# A helical minibinder against a Thermosipho YkgJ family protein

The starting design is a 63-residue minibinder with three helices, and it rests mainly on the second and third. Its target is a YkgJ family cysteine cluster protein from Thermosipho, possibly a single domain of it.

Target sequence: MYVNIELCKKCQGKCCKNYPGIALPKDFGNTKEEIFKNLIKAFKSGKWSIDWDKNEEYFVRPSIKGRKFYIFDHAISGECVFLTEKGCKLSLEKRPSGCLLLEPRESEKCIQHLTKRNTINEWKKFKEILLNAAIEVDKFEVEL

Starting design: SDAELARELAKHSTETLQKFAEEEIAVLDRLADQSSKASRVTAAEIFGYLSVVKMVLRRNRAQ

Co-folded model of the target and the binder:
């Protein structure tokens, strides 16, 4: 964990204004069943989205401000839905792995220790679970 | 654009919007079962359309 609250207060969450930290499957649970249930909750909250790279390989991240409830949402940049003027709304234990592995630097670009490639490789193991969770939420919200 | 789509969708009743969404969800269910025979319409495009339909449905429910 590389979180530095004092340094992030000084920069006012500059990295979180540019793009949300990326999640890993373990951020949602320890089993496929737990991950599936928690993804449904996350997508129903409107604050978590599925994004993808140029090869249509999926990963999960917090939603972009202004695009809540967009489960599938492709973005090159955008401000994290959890960023406030007081910093990140999420407590440390609720932050996605990409936030915890982002090393803040004083006068240089922050160092990301969680690569997008490694993240996507983990989500490949859960692609069916991702799609089925998204479909389940869409079915629920349409039927209301 | 999403705004243009939302304006067109808003002309329809909630019941009609639900039917539109159910039809597209059925396409998603088929794509999930037969990934090797995917149509030209990608899952991402269908999910994008549904996002706008859901936003209009939310607006209708909030009134």

All structures and binding effects described here are computed, and none has been measured.

Binder helix 2 follows the target's C-terminal helix. Gln18 and Ala21 meet target Val142, Ile25 and Leu28 cover the target surface running back to Ile135, and Asp29 pairs with target Lys139. On helix 3, Phe47 occupies a hydrophobic patch, Ser51 lies against target Tyr70, and Lys54, Arg58 and Arg61 engage the target's acidic end. Helix 1 contributes a salt bridge from Asp2 to target Arg67.

Each variant is made from the incumbent, the best design so far, and compared with it. All replacements are in the binder.

## p.Phe47Asn

Binder Phe47, on helix 3, nestles against target Phe72, Ala134 and Ile135. With asparagine there, the variant scores below the incumbent. No reliable bound arrangement emerges, probably because a small polar amide cannot cover this nonpolar patch.

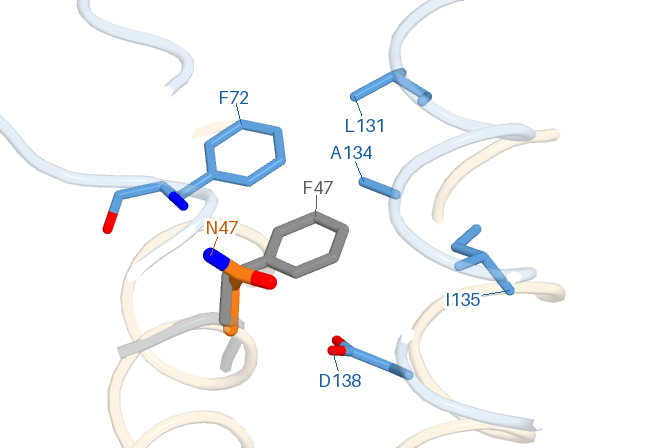
The p.Phe47Asn variant is overlaid on the earlier pose, with the old side chain gray, the new one orange, and target residues including Phe72, Ala134 and Ile135 blue. Dashes in these pictures mark polar contacts in a single prediction; a bond that most other predictions lack is treated as absent in the text.

## p.Phe47Leu and p.Arg61Ala

Leucine takes the place of the same ring, while alanine replaces binder Arg61, which touches target Leu144 and hydrogen-bonds to the backbone of target Glu141, Val142 and Leu144. The pair is predicted to be harmful. The binder's placement becomes uncertain, and either the smaller hydrophobe or the missing hydrogen-bond donor could be responsible.

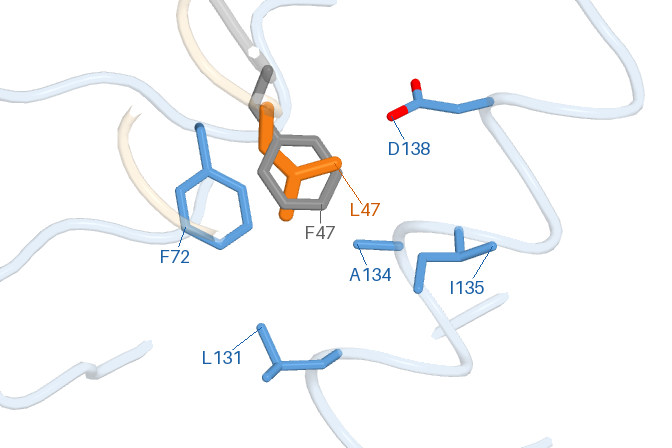
The p.Phe47Leu replacement appears beside target Phe72, Ala134 and Ile135.

## p.Phe47Ile

Isoleucine alone now replaces the binder ring that meets target Phe72, Ala134 and Ile135. This variant scores below the incumbent and cannot be placed with confidence. Taken with the asparagine and leucine variants, it suggests that hydrophobicity is insufficient and that the patch prefers a broad, flat aromatic group.

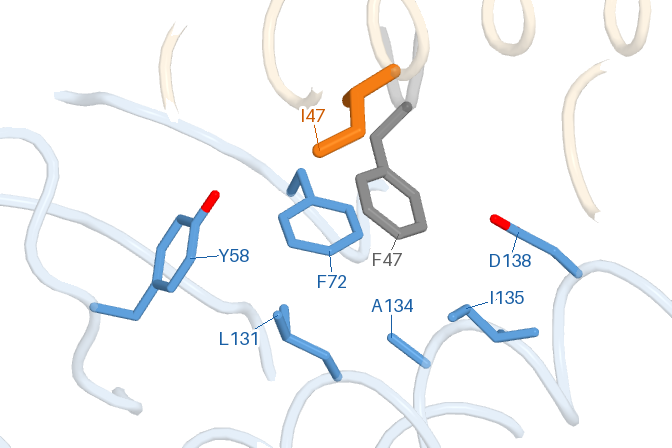
Target Tyr58, Phe72, Ala134 and Ile135 are drawn around p.Phe47Ile.

## p.Leu50Lys and p.Arg61Val

On helix 3, Leu50 only grazes target Asp138, whereas Arg61 holds the backbone of the target's tail. Changing them to lysine and valine is predicted to be harmful. There is no dependable model of the complex. Valine's side chain cannot supply arginine's hydrogen bonds, a plausible cost, but the lysine's effect cannot be separated from it.

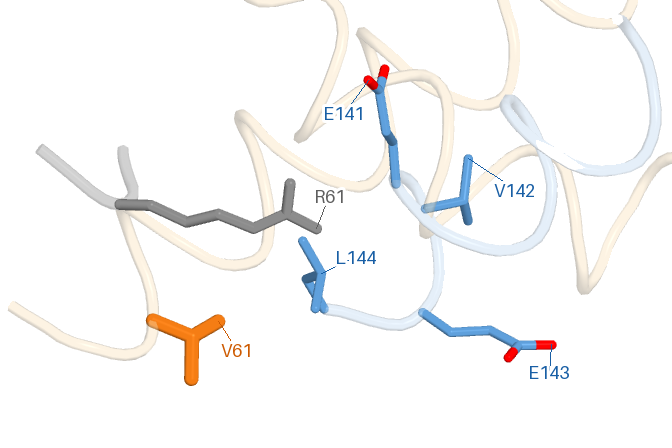
The p.Arg61Val replacement is overlaid on the earlier pose beside target Glu141 through Leu144.

## p.Thr42Ser

Binder Thr42, early in helix 3, has no lasting contact with the target. Serine is predicted to be harmless, scoring about level with the incumbent. It makes no lasting contact either, so the lost methyl group seems unimportant to the interface. The starting design remains the incumbent.

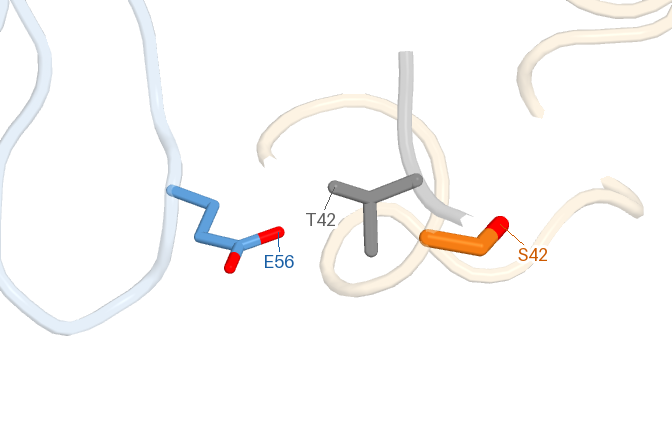
The p.Thr42Ser site is shown with target Glu56.

## p.Gln18Met

Gln18, on binder helix 2, leans on target Val142 and hydrogen-bonds to its backbone. The methionine variant scores below the incumbent, and its bound position is unresolved. Methionine has similar reach but no amide, which suggests that the hydrogen bond matters.

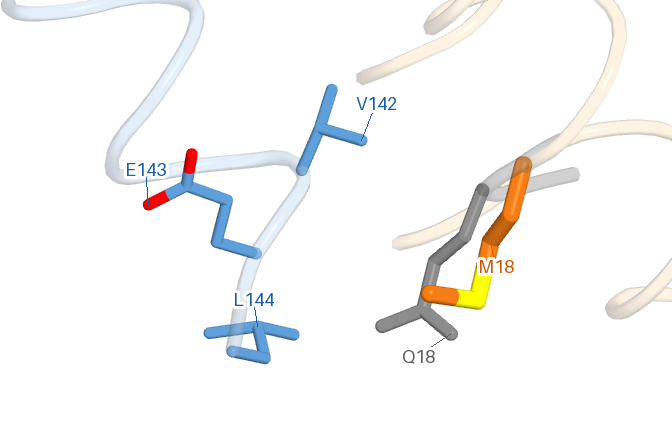
Target Val142, Glu143 and Leu144 accompany p.Gln18Met.

## p.Ala44Pro

Proline replaces Ala44, which sits early in binder helix 3 without a consistent target partner. The variant scores above the incumbent and takes its place. Pro44 fits against target Trp52, Glu56 and Tyr58, all on strands. Proline rings often pack well with aromatic side chains, and that added contact probably outweighs any strain on the helix. The replacement is carried forward.

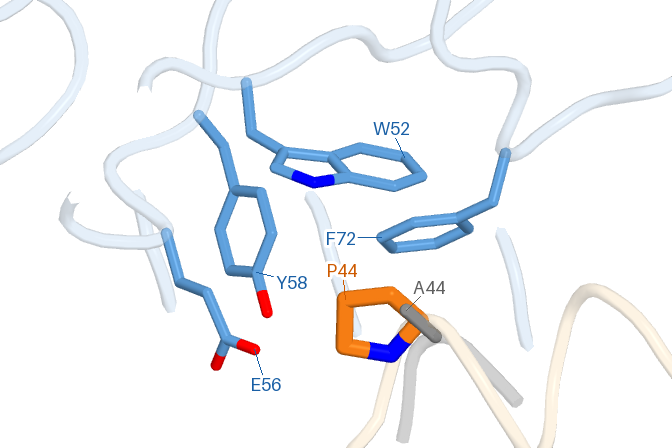
The p.Ala44Pro replacement is shown among target Trp52, Glu56, Tyr58 and Phe72.

## p.Leu28Met and p.Lys54Arg

Leu28 on helix 2 rests on target Ile135, and Lys54 on helix 3 forms salt bridges with target Asp138 and Glu141. With methionine and arginine in their places, the variant scores far below the incumbent. No trustworthy pose results. Both replacements preserve chemical class, so shape probably matters at one or both sites.

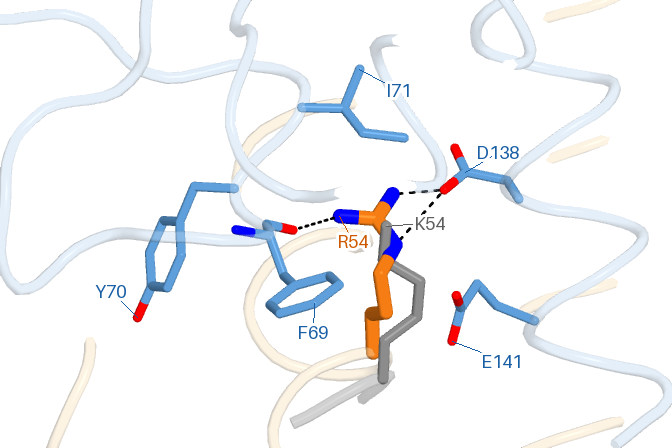
Target Asp138, Glu141 and Phe69 through Ile71 are drawn with p.Lys54Arg.

## p.Ile25Val

In the incumbent, Ile25 of helix 2 lies across target Asp138 and Lys139. Shortening it to valine is predicted to be very harmful. The binder no longer has a well-defined placement, and isoleucine's extra carbon may be needed to fill the space between the binder and target helices.

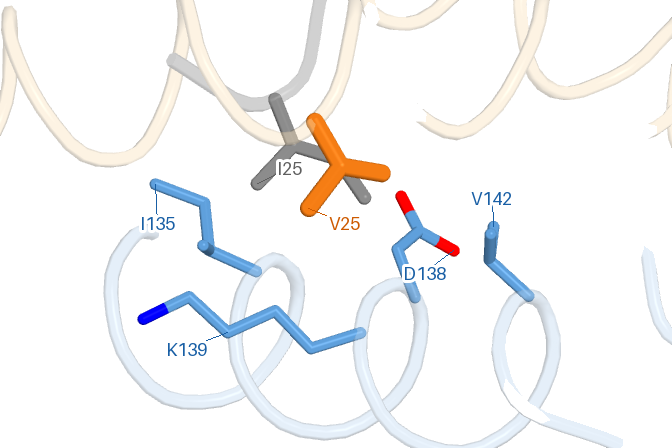
The p.Ile25Val site appears with target Ile135, Asp138, Lys139 and Val142.

## p.Ser51Leu

Leucine replaces binder Ser51, which sits against Tyr70 in a target loop. The result scores far below the incumbent and gives no reliable pose. A likely explanation is that helix 3 passes too close to this loop to accommodate a bulky side chain.

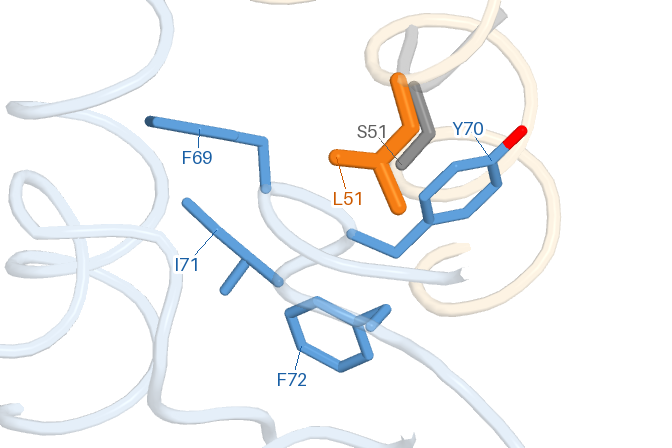
The p.Ser51Leu variant is overlaid on the earlier pose next to target Phe69 through Phe72.

## p.Glu22Arg and p.Ser39Ala

Glu22 on helix 2 just brushes target Val142, and Ser39 on helix 3 has no persistent target contact. Arginine and alanine together are predicted to be helpful, and both join Pro44 in the new incumbent. Arg22 forms a salt bridge with target Glu143, while Ala39 gains no partner. Reversing the charge beside an acidic stretch is a plausible reason, though alanine may also stabilize the helix, and neither replacement is tested alone.

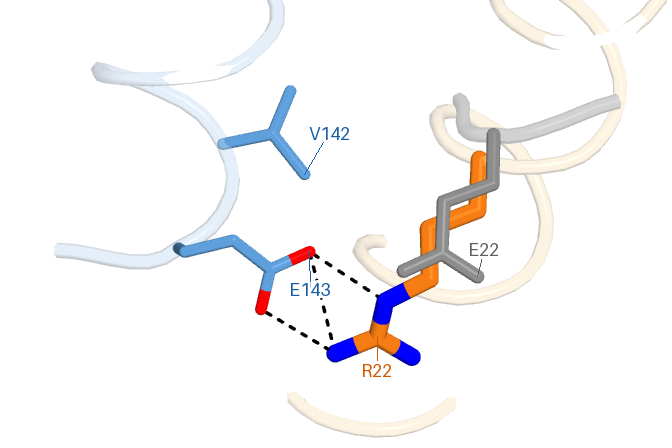
Target Val142 and Glu143 are shown beside p.Glu22Arg.

## p.Lys54Ala and p.Arg58Asn

Binder Lys54 pairs with target Asp138 and Glu141. A turn along helix 3, Arg58 also pairs with Glu141 and lies against target Phe69. Substituting alanine and asparagine puts the variant far below the incumbent, with its docking uncertain. Removing both positive charges probably leaves the target's acids without partners, although the share of each replacement is unknown.

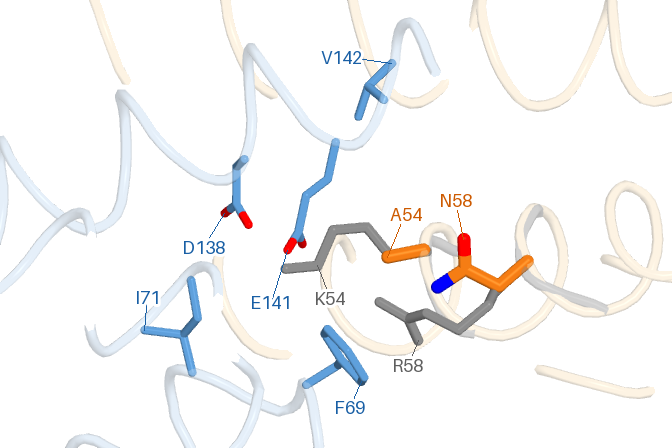
Both p.Lys54Ala and p.Arg58Asn are overlaid on the earlier pose near target Phe69, Asp138 and Glu141.

## p.Leu50Arg and p.Arg61His

Arginine replaces binder Leu50, at the fringe of target Asp138, and histidine replaces binder Arg61, at the target's tail. The combination is predicted to be very harmful.

Arg50 gains packing and a salt bridge with target Asp138, but binder Ile25 loses its contact with that residue. His61 keeps the packing and backbone hydrogen bond to target Leu144, without the bonds to Glu141 and Val142. The cost may come from histidine's shorter reach, from disturbance around Ile25, or from both.

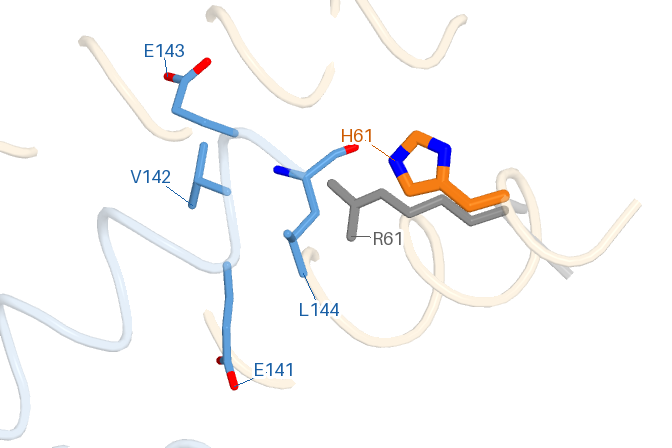
The p.Arg61His replacement is drawn with target Glu141 through Leu144.

## p.Met55Tyr

Met55 on binder helix 3 makes only glancing contact with target Tyr70. Tyrosine here scores about the same as the incumbent and is not kept. The new ring settles against Tyr70 while binder Lys54 loses its packing with target Glu141, so the gain and loss may cancel.

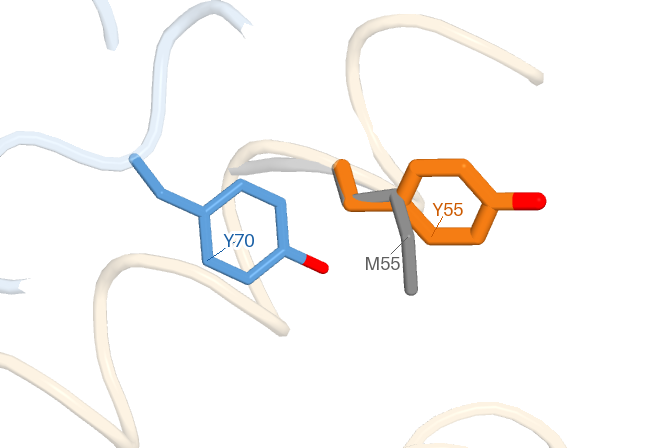
Target Tyr70 is shown with p.Met55Tyr.

## p.Ser35Asp

Binder Ser35 lies in the loop between helices 2 and 3 and has no regular target contact. The aspartate variant scores far above the incumbent and succeeds it.

Asp35 itself only skims target Lys127. Elsewhere, binder Asp2 gains a hydrogen bond to target Tyr70, and binder Val41 meets target Glu56. Binder Arg58 loses its salt bridge to target Glu141, and Arg61 loses its hydrogen bonds to the backbone of target Val142 and Leu144. Attraction to Lys127 or a steadier loop may contribute, but the contacts do not explain so large a gain.

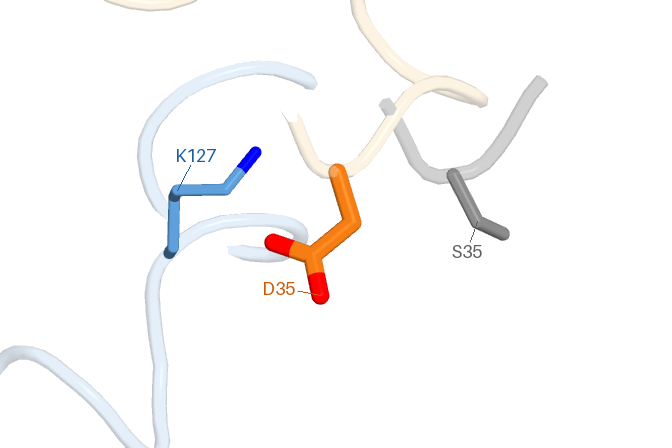
The p.Ser35Asp site appears with target Lys127, with the previous binder overlaid on the new pose.

## p.Lys54Ile

Isoleucine replaces binder Lys54, which has both packing and charge interactions with target Asp138 and Glu141. The replacement is predicted to be harmful, and the incumbent stands.

Ile54 touches target Asp138, Glu141 and Val142 but cannot form salt bridges. Binder Arg58 regains its bridge to Glu141, and binder Met55 meets target Tyr70. Meanwhile, binder Asp2 loses its hydrogen bond to Tyr70, Arg40 its backbone hydrogen bond to target Tyr58, and Pro44 its contact with target Phe72. Nonpolar packing appears to be a poor substitute for lysine's charge.

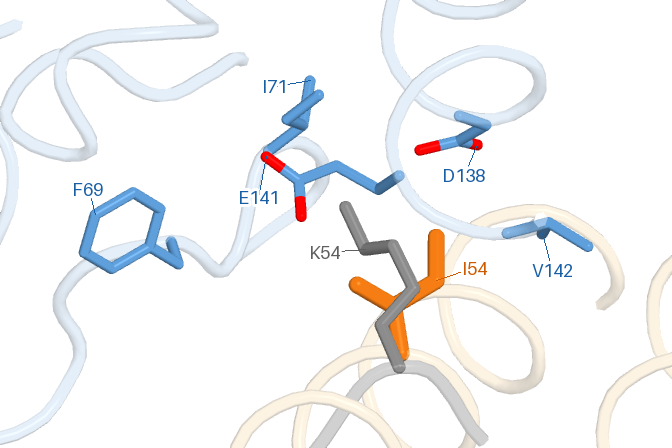
Target Asp138, Glu141 and Val142 are drawn around p.Lys54Ile.

## The design with p.Glu22Arg, p.Ser35Asp, p.Ser39Ala and p.Ala44Pro

The best design of the series carries these four replacements. It scores far above the starting design, and its interface is predicted with confidence.

Final sequence: SDAELARELAKHSTETLQKFAREEIAVLDRLADQDSKAARVTAPEIFGYLSVVKMVLRRNRAQ

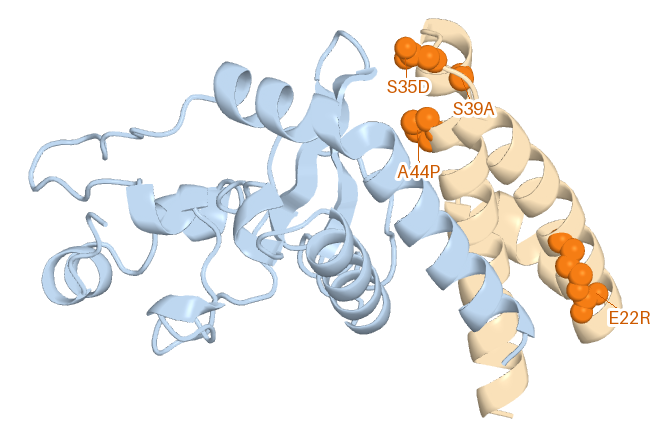
The whole final complex shows the target in pale blue, the binder in pale orange, and side chains that differ from the start as orange spheres.

## What the predictions favor

At the center of the interface, the predictions favor a close fit: an aromatic ring at binder position 47 against target Phe72, Ala134 and Ile135, isoleucine at 25, and a small residue at 51 facing target Tyr70. Proline at 44 extends the packing to target Trp52 and Tyr58.

Along the target's acidic end, they favor lysine at binder position 54 and a hydrogen-bonding amide at 18. Arginines at 22, 58 and 61 and leucine at 28 also look worth keeping, though their evidence comes only from paired replacements. Aspartate is strongly favored at loop position 35, for uncertain reasons, while positions 42 and 55 tolerate the replacements tried.

The predictions argue against trimming binder Ile25, removing the Phe47 ring, adding bulk at Ser51, or stripping positive charge from the end of helix 3. Even conservative replacements can be costly at this interface, and an added contact has to be weighed against those that disappear with it.